# Mutational analysis of an antibody against a pyridoxamine 5'-phosphate oxidase-related protein

The antibody Fv examined here covers a surface of helix, strand and loop on a pyridoxamine 5'-phosphate oxidase-related protein (Mb0449c, Rv0441c/MT0457) from Propionibacterium. All structures and binding effects described are computed predictions, not measurements.

Target: MTIPVPGEVLAGVLARFGSAVMVTPVTDGWPRVLTVDARTEDSADGVEIVIVSPHPAGLRRVAENPLVTLVWPSSVHHGHSLVVDGWGRVDGQDIRVVLDHAVLHRPGTHADGPDWAW

Starting design: VH: QVQLQQPGTELVNPGASLKMSCKTSGYTFKDYSMHWVKQTPGQGLEWIGAILVLFGTTSYSQKFKGKATLTTDTSSSTAYMQLSSLTSEDSAVYYCARLDDYGLDYWGQGTSVTVSS VL: QIVLTQSPSSLAVSVGEKVTLSCKSSQSLLITGRNRNKLAWYQQKSGRSPKLLLHWATIRHSGVPDRFTGSGSGTDFTLTISSVKAEDLAVYYCQQSKASPRTFGGGTKLEIK

Initially, VH lies over the target's N-terminal segment, the following helix and the loop bearing Asp115 and Trp116, while VL reaches Glu8, Trp87 and Asp100. Binder residues are labelled VH or VL and numbered sequentially along each chain; unlabelled residues belong to the target. Each variant is built on and compared with the template, the best design up to that point.

## 1. VH Phe55→Ser / VL Ser100→Asp

The binder bearing VH Phe55→Ser / VL Ser100→Asp is predicted to bind far more weakly than the template. In CDR-H2, VH Phe55 lies against Val13, Arg16, Phe17, Leu104 and Trp116, and makes a backbone hydrogen bond to Arg16. VL Ser100 only grazes Glu8. The variant cannot be placed reliably, but serine is presumably too small and polar for this largely hydrophobic pocket, and aspartate may repel Glu8.

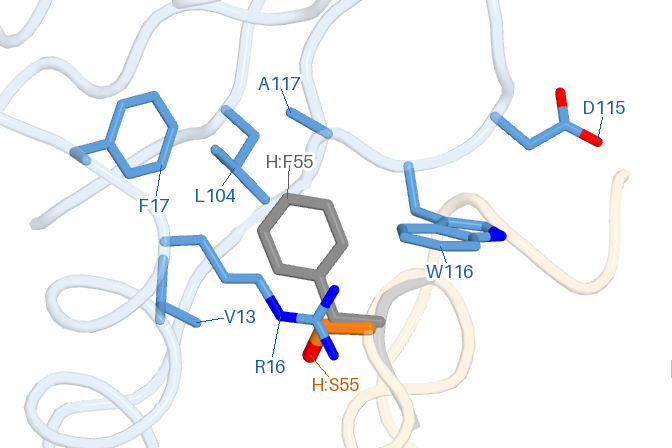
VH Phe55→Ser overlaid on the template's pose near Val13, Phe17 and Trp116, with the old side chain gray, the new one orange and target residues blue. Dashes in these pictures mark polar contacts in a single prediction; the discussion ignores those that don't recur across predictions.

## 2. VH Lys30→Arg / VL Arg36→Thr

For the VH Lys30→Arg / VL Arg36→Thr variant, predicted binding is essentially unchanged, and the template stands. VH Arg30 keeps the lysine's salt bridge to Asp115, though it loses the packing there and lies near the like-charged Arg106. VL Thr36 gives up the salt bridge to Asp100, which therefore seems dispensable in this combination.

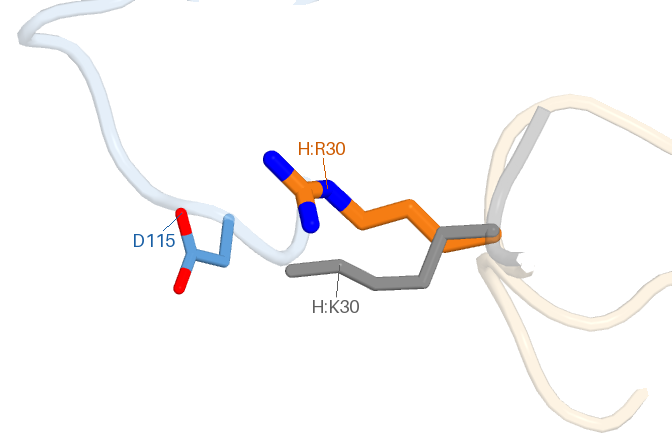
VH Lys30→Arg beside Asp115.

## 3. VH Ala50→Asp / VL Ile31→Tyr

With VH Ala50→Asp / VL Ile31→Tyr applied, predicted binding is greatly reduced. In the template, VH Ala50 brushes Val9 and VL Ile31 rests against Trp87. No dependable model of the new complex emerges. A carboxylate beside valine may be costly to bury, or tyrosine may be too bulky next to Trp87.

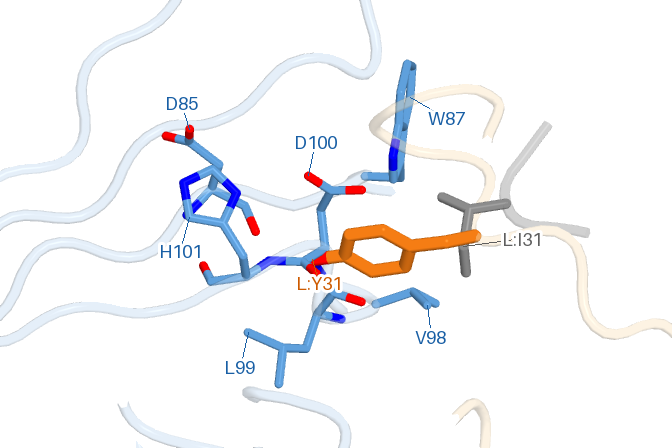
VL Ile31→Tyr overlaid on the template's pose near Trp87, Val98 and Asp100.

## 4. VH Thr57→Val / VL Arg34→Ser

Introduced together, VH Thr57→Val / VL Arg34→Ser improve the predicted affinity, and this variant becomes the template. Valine retains threonine's contacts with Val9 and Gly12 but replaces a hydroxyl with a methyl group, plausibly a better match for this nonpolar helix face.

VL Ser34 stays against Trp87 while surrendering arginine's packing and salt bridge with Asp100. Its CDR-L1 neighbours gain contacts: VL Ile31 reaches Val98, VL Thr32 hydrogen-bonds to Asp45, and VL Arg36 leans against Asp100. The smaller residue may let the loop settle, although the gain cannot be assigned to either mutation alone.

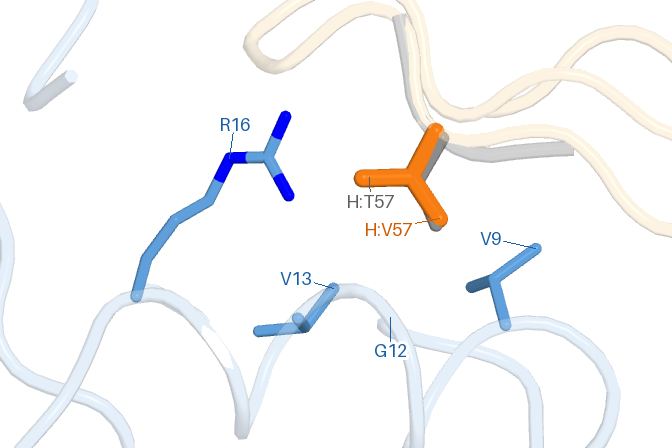
VH Thr57→Val beside Val9, Gly12 and Val13.

## 5. VH Asp31→Glu / VH Phe55→Glu

The binder bearing VH Asp31→Glu / VH Phe55→Glu is expected to bind much less well than the template. VH Glu31 keeps Ile3 and adds Met1. VH Glu55 forms a salt bridge with Arg16, retains Leu104 and reaches Ala117 and Trp118, but leaves Val13, Phe17 and Trp116. The new polar interactions apparently cannot replace hydrophobic burial.

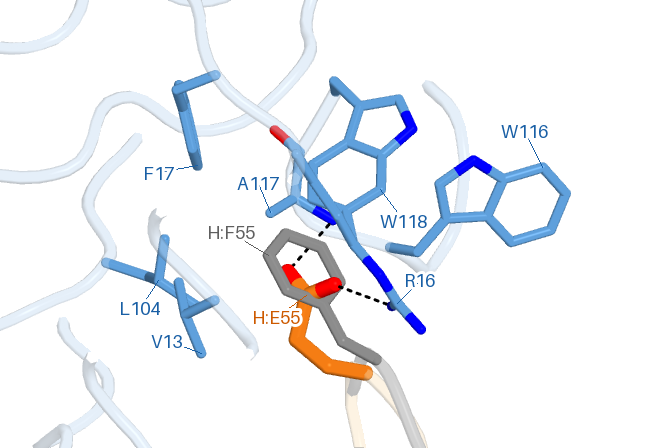
VH Phe55→Glu among Val13, Arg16, Leu104 and Trp118.

## 6. VH Leu54→Phe / VH Val57→Ser

For the VH Leu54→Phe / VH Val57→Ser variant, binding probably deteriorates. VH Phe54 preserves leucine's contacts with Ile3, His80 and Asp115 and adds Trp116, yet VH Phe55 loses Phe17. VH Ser57 touches Val9 but no longer Gly12. The larger ring may disturb its neighbour, or serine may cover the helix too sparsely.

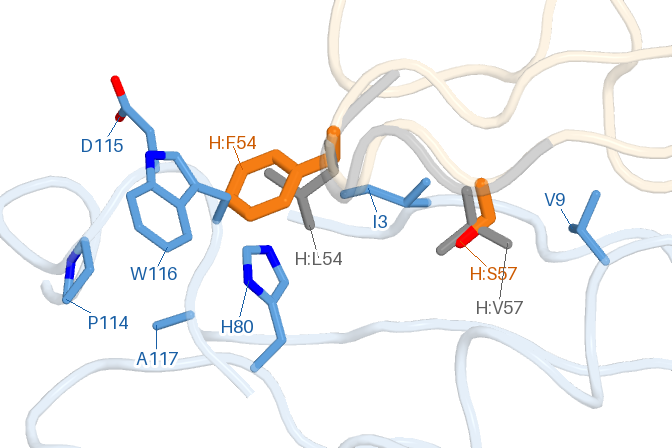
VH Leu54→Phe / VH Val57→Ser with Ile3, Val9, His80 and Trp116.

## 7. VH Lys30→Ser / VH Ser59→Tyr

With VH Lys30→Ser / VH Ser59→Tyr applied, binding is presumably reduced. VH Ser30 escapes the nearby charge of Arg106 but forfeits the Asp115 salt bridge, and merely skims Ile3. VH Tyr59 still lies against Glu8 but lacks serine's hydrogen bond to its backbone. Each mutation removes a polar anchor, so either could explain the decline.

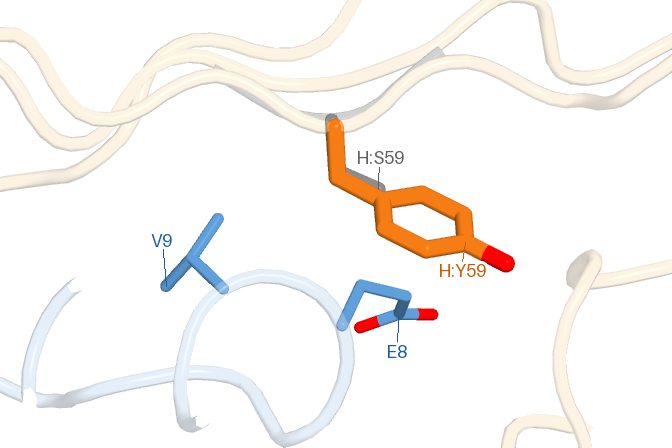
VH Ser59→Tyr beside Glu8 and Val9.

## 8. VH Leu99→Ile / VL Gly33→Glu

The pair VH Leu99→Ile / VL Gly33→Glu compromises the predicted affinity. In CDR-H3, VH Leu99 sits against Pro6, which the β-branched isoleucine scarcely reaches. VL Glu33 contacts Trp87 and Val98, where glycine only approached Trp87. However, VL Ile31 loses both of these partners and VL Thr32 loses its hydrogen bond to Asp45, suggesting that the added side chain displaces useful parts of CDR-L1.

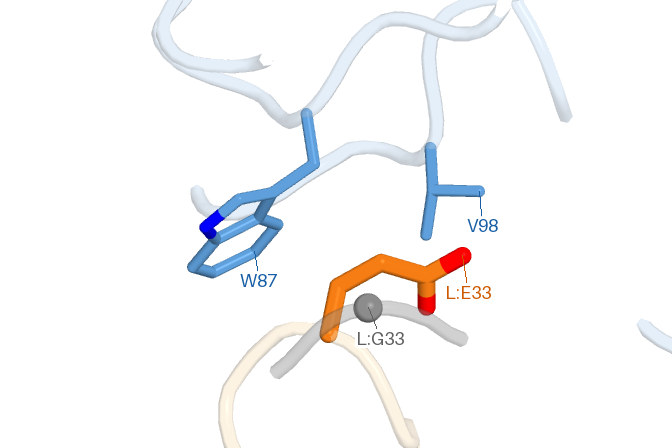
VL Gly33→Glu with Trp87 and Val98.

## 9. VH Phe55→His / VL Gly33→Arg

The binder bearing VH Phe55→His / VL Gly33→Arg is predicted to hold the target far less tightly than the template. VH His55 keeps Leu104 and the backbone bond to Arg16 and touches Trp118, but abandons Val13, Phe17 and Trp116. A polar ring seems a poor substitute here. VL Arg33 meets Pro66 and Trp87, while the hydrogen bonds from VL Thr32 to Asp45 and from VL Lys38 to Asp100 disappear. Replacing the glycine again coincides with disruption of CDR-L1.

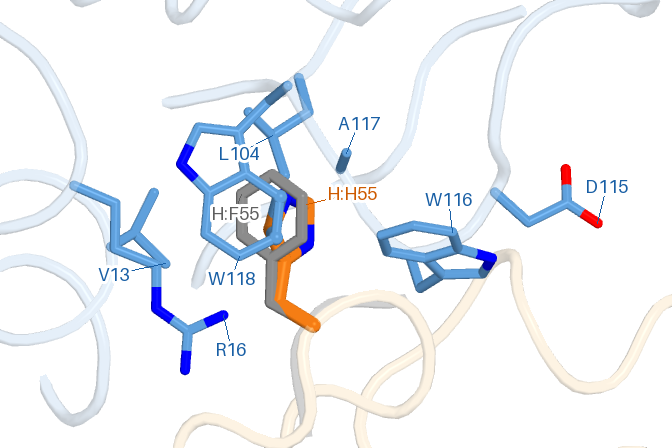
VH Phe55→His among Val13, Leu104, Trp116 and Trp118.

## 10. VH Phe55→Val / VL Ser34→Ile

For the VH Phe55→Val / VL Ser34→Ile variant, binding is expected to weaken. VH Val55 retains only Trp116 and the backbone bond to Arg16, so it is probably too short to span the pocket. VL Ile34 contacts Trp87 as serine does and gains no new partner. The loss is milder than in the variants with polar residues at VH 55, although the accompanying mutations differ.

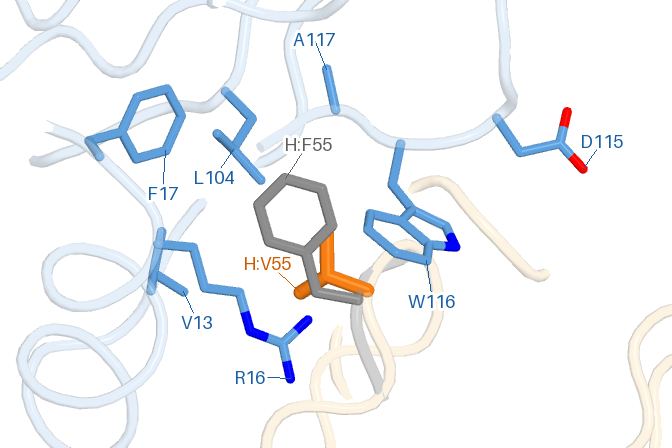
VH Phe55→Val near Val13, Arg16, Leu104 and Trp116.

## 11. VH Phe55→Leu / VL Asn35→Asp

With VH Phe55→Leu / VL Asn35→Asp applied, predicted binding is roughly maintained, and the template is kept. Leucine loses Phe17 and the side-on packing against Arg16, but preserves Val13, Leu104, Trp116 and the backbone hydrogen bond. Hydrophobicity with sufficient reach thus appears to matter more than aromaticity. Neither residue at VL 35 engages the target consistently.

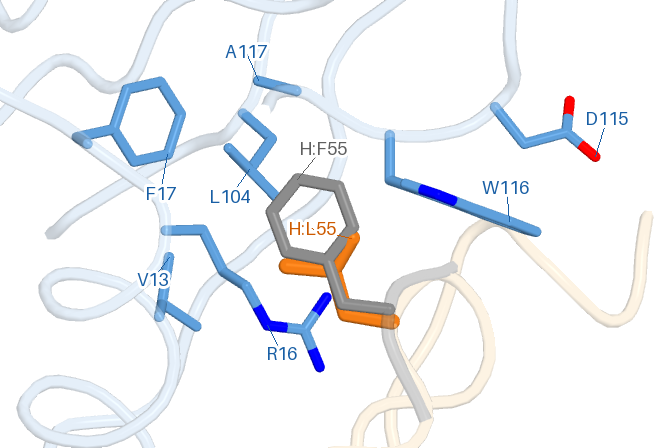
VH Phe55→Leu among Val13, Leu104 and Trp116.

## 12. VL Arg36→Val / VL Lys98→Gln

Introduced into the binder, VL Arg36→Val / VL Lys98→Gln lower the computed affinity. VL Val36 loses arginine's hold on Asp100. In CDR-L3, VL Lys98 forms a salt bridge with Asp45, whereas glutamine only brushes Asp45 and Gly46; the VL Thr32 hydrogen bond also goes. Since variant 2 tolerates losing VL Arg36, the Asp45 interactions are the likelier cause, though the template has since changed.

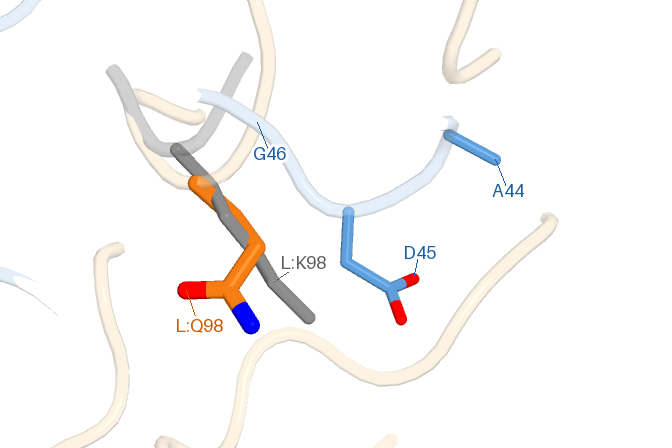
VL Lys98→Gln beside Ala44, Asp45 and Gly46.

## 13. VH Ala50→Gln / VL Lys38→Trp

The binder bearing VH Ala50→Gln / VL Lys38→Trp is modelled as binding far worse than the template. Where alanine now makes no lasting contact, VH Gln50 reaches Pro6 and Val9 and hydrogen-bonds to Glu8. Yet VH Trp47 loses its packing against Glu8 and VH Ser59 its hydrogen bond, which suggests crowding. VL Trp38 hardly meets Leu99 and Asp100, and lacks lysine's hydrogen bond to the Asp100 backbone.

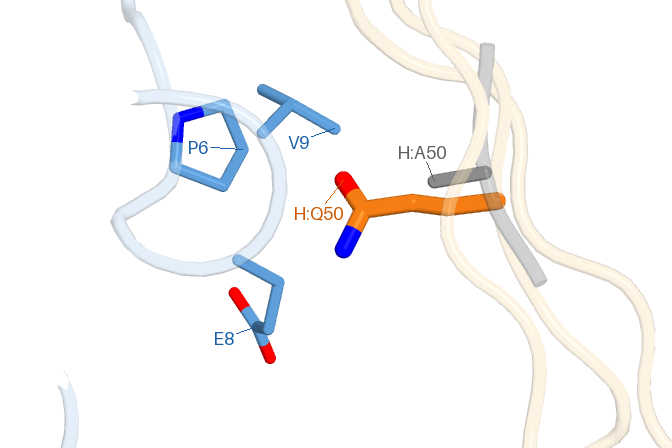
VH Ala50→Gln with Pro6, Glu8 and Val9.

## 14. VH Ser33→Val / VH Leu52→Gly

For the VH Ser33→Val / VH Leu52→Gly variant, predicted binding deteriorates sharply. In the template, VH Ser33 abuts Pro6, and VH Leu52 lightly touches Ile3, Pro4, Val9, Val13 and Leu104. The variant's placement is too uncertain to reveal a cause. Glycine may leave a cavity and loosen CDR-H2, while valine may crowd Pro6.

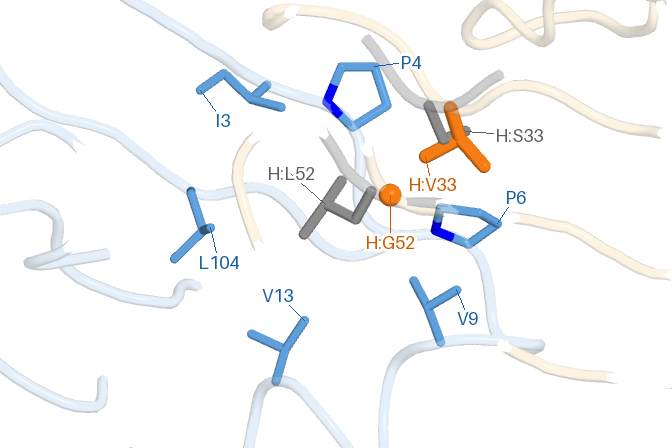
VH Ser33→Val / VH Leu52→Gly near Ile3, Pro6, Val9 and Leu104.

## 15. VH Asp101→Tyr / VL Lys38→Arg

With VH Asp101→Tyr / VL Lys38→Arg applied, predicted binding is enhanced, and both mutations are retained. VH Tyr101 keeps the contact with Pro4 and extends to Val103, offering a ring in place of a charge to these nonpolar residues. VL Arg38 hydrogen-bonds to the backbone of both Leu99 and Asp100, where lysine reaches only the latter, presumably because guanidinium has more donor groups. Either mutation, or both, may account for the gain.

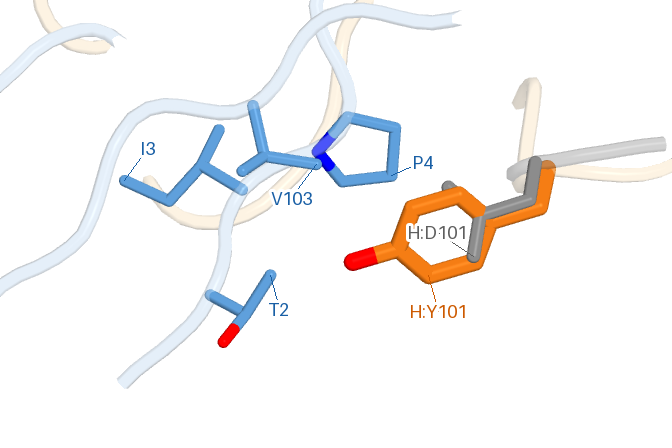
VH Asp101→Tyr beside Pro4 and Val103.

## The resulting design and the target's preferences

Variant 15 is the best design overall, combining VH Thr57→Val / VH Asp101→Tyr / VL Arg34→Ser / VL Lys38→Arg. Its interface is modelled with confidence, and it is predicted to bind far better than the starting design.

Final design: VH: QVQLQQPGTELVNPGASLKMSCKTSGYTFKDYSMHWVKQTPGQGLEWIGAILVLFGVTSYSQKFKGKATLTTDTSSSTAYMQLSSLTSEDSAVYYCARLDYYGLDYWGQGTSVTVSS VL: QIVLTQSPSSLAVSVGEKVTLSCKSSQSLLITGSNRNRLAWYQQKSGRSPKLLLHWATIRHSGVPDRFTGSGSGTDFTLTISSVKAEDLAVYYCQQSKASPRTFGGGTKLEIK

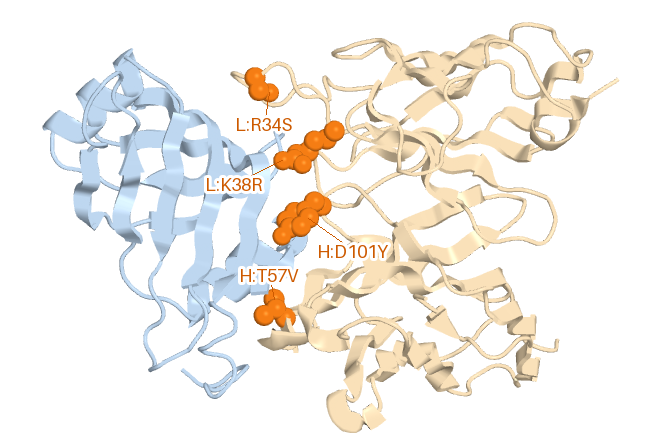
The final complex, with the target pale blue, the binder pale orange and the side chains that differ from the start as orange spheres.

Because mutations come in pairs, preferences at individual positions remain inferences. The predictions most consistently favor a large hydrophobic residue, phenylalanine or leucine, at VH 55, between Val13, Leu104 and Trp116. Around it, they favor valine at VH 57 against the helix, leucine at VH 52, 54 and 99, and tyrosine at VH 101 over Pro4 and Val103.

Among polar contacts, they favor basic residues at VH 30 for Asp115 and VL 98 for Asp45, serine at VH 59 for the Glu8 backbone, and arginine at VL 38 for the Leu99 and Asp100 backbone. Salt bridges to Asp100 appear less important.

The predictions argue against short or polar residues at VH 55, and for keeping VH Ala50, VL Gly33 and VL Ser34 small. In particular, they disfavor side chains that gain contacts of their own while displacing their neighbours from Glu8, Asp45 or Trp87.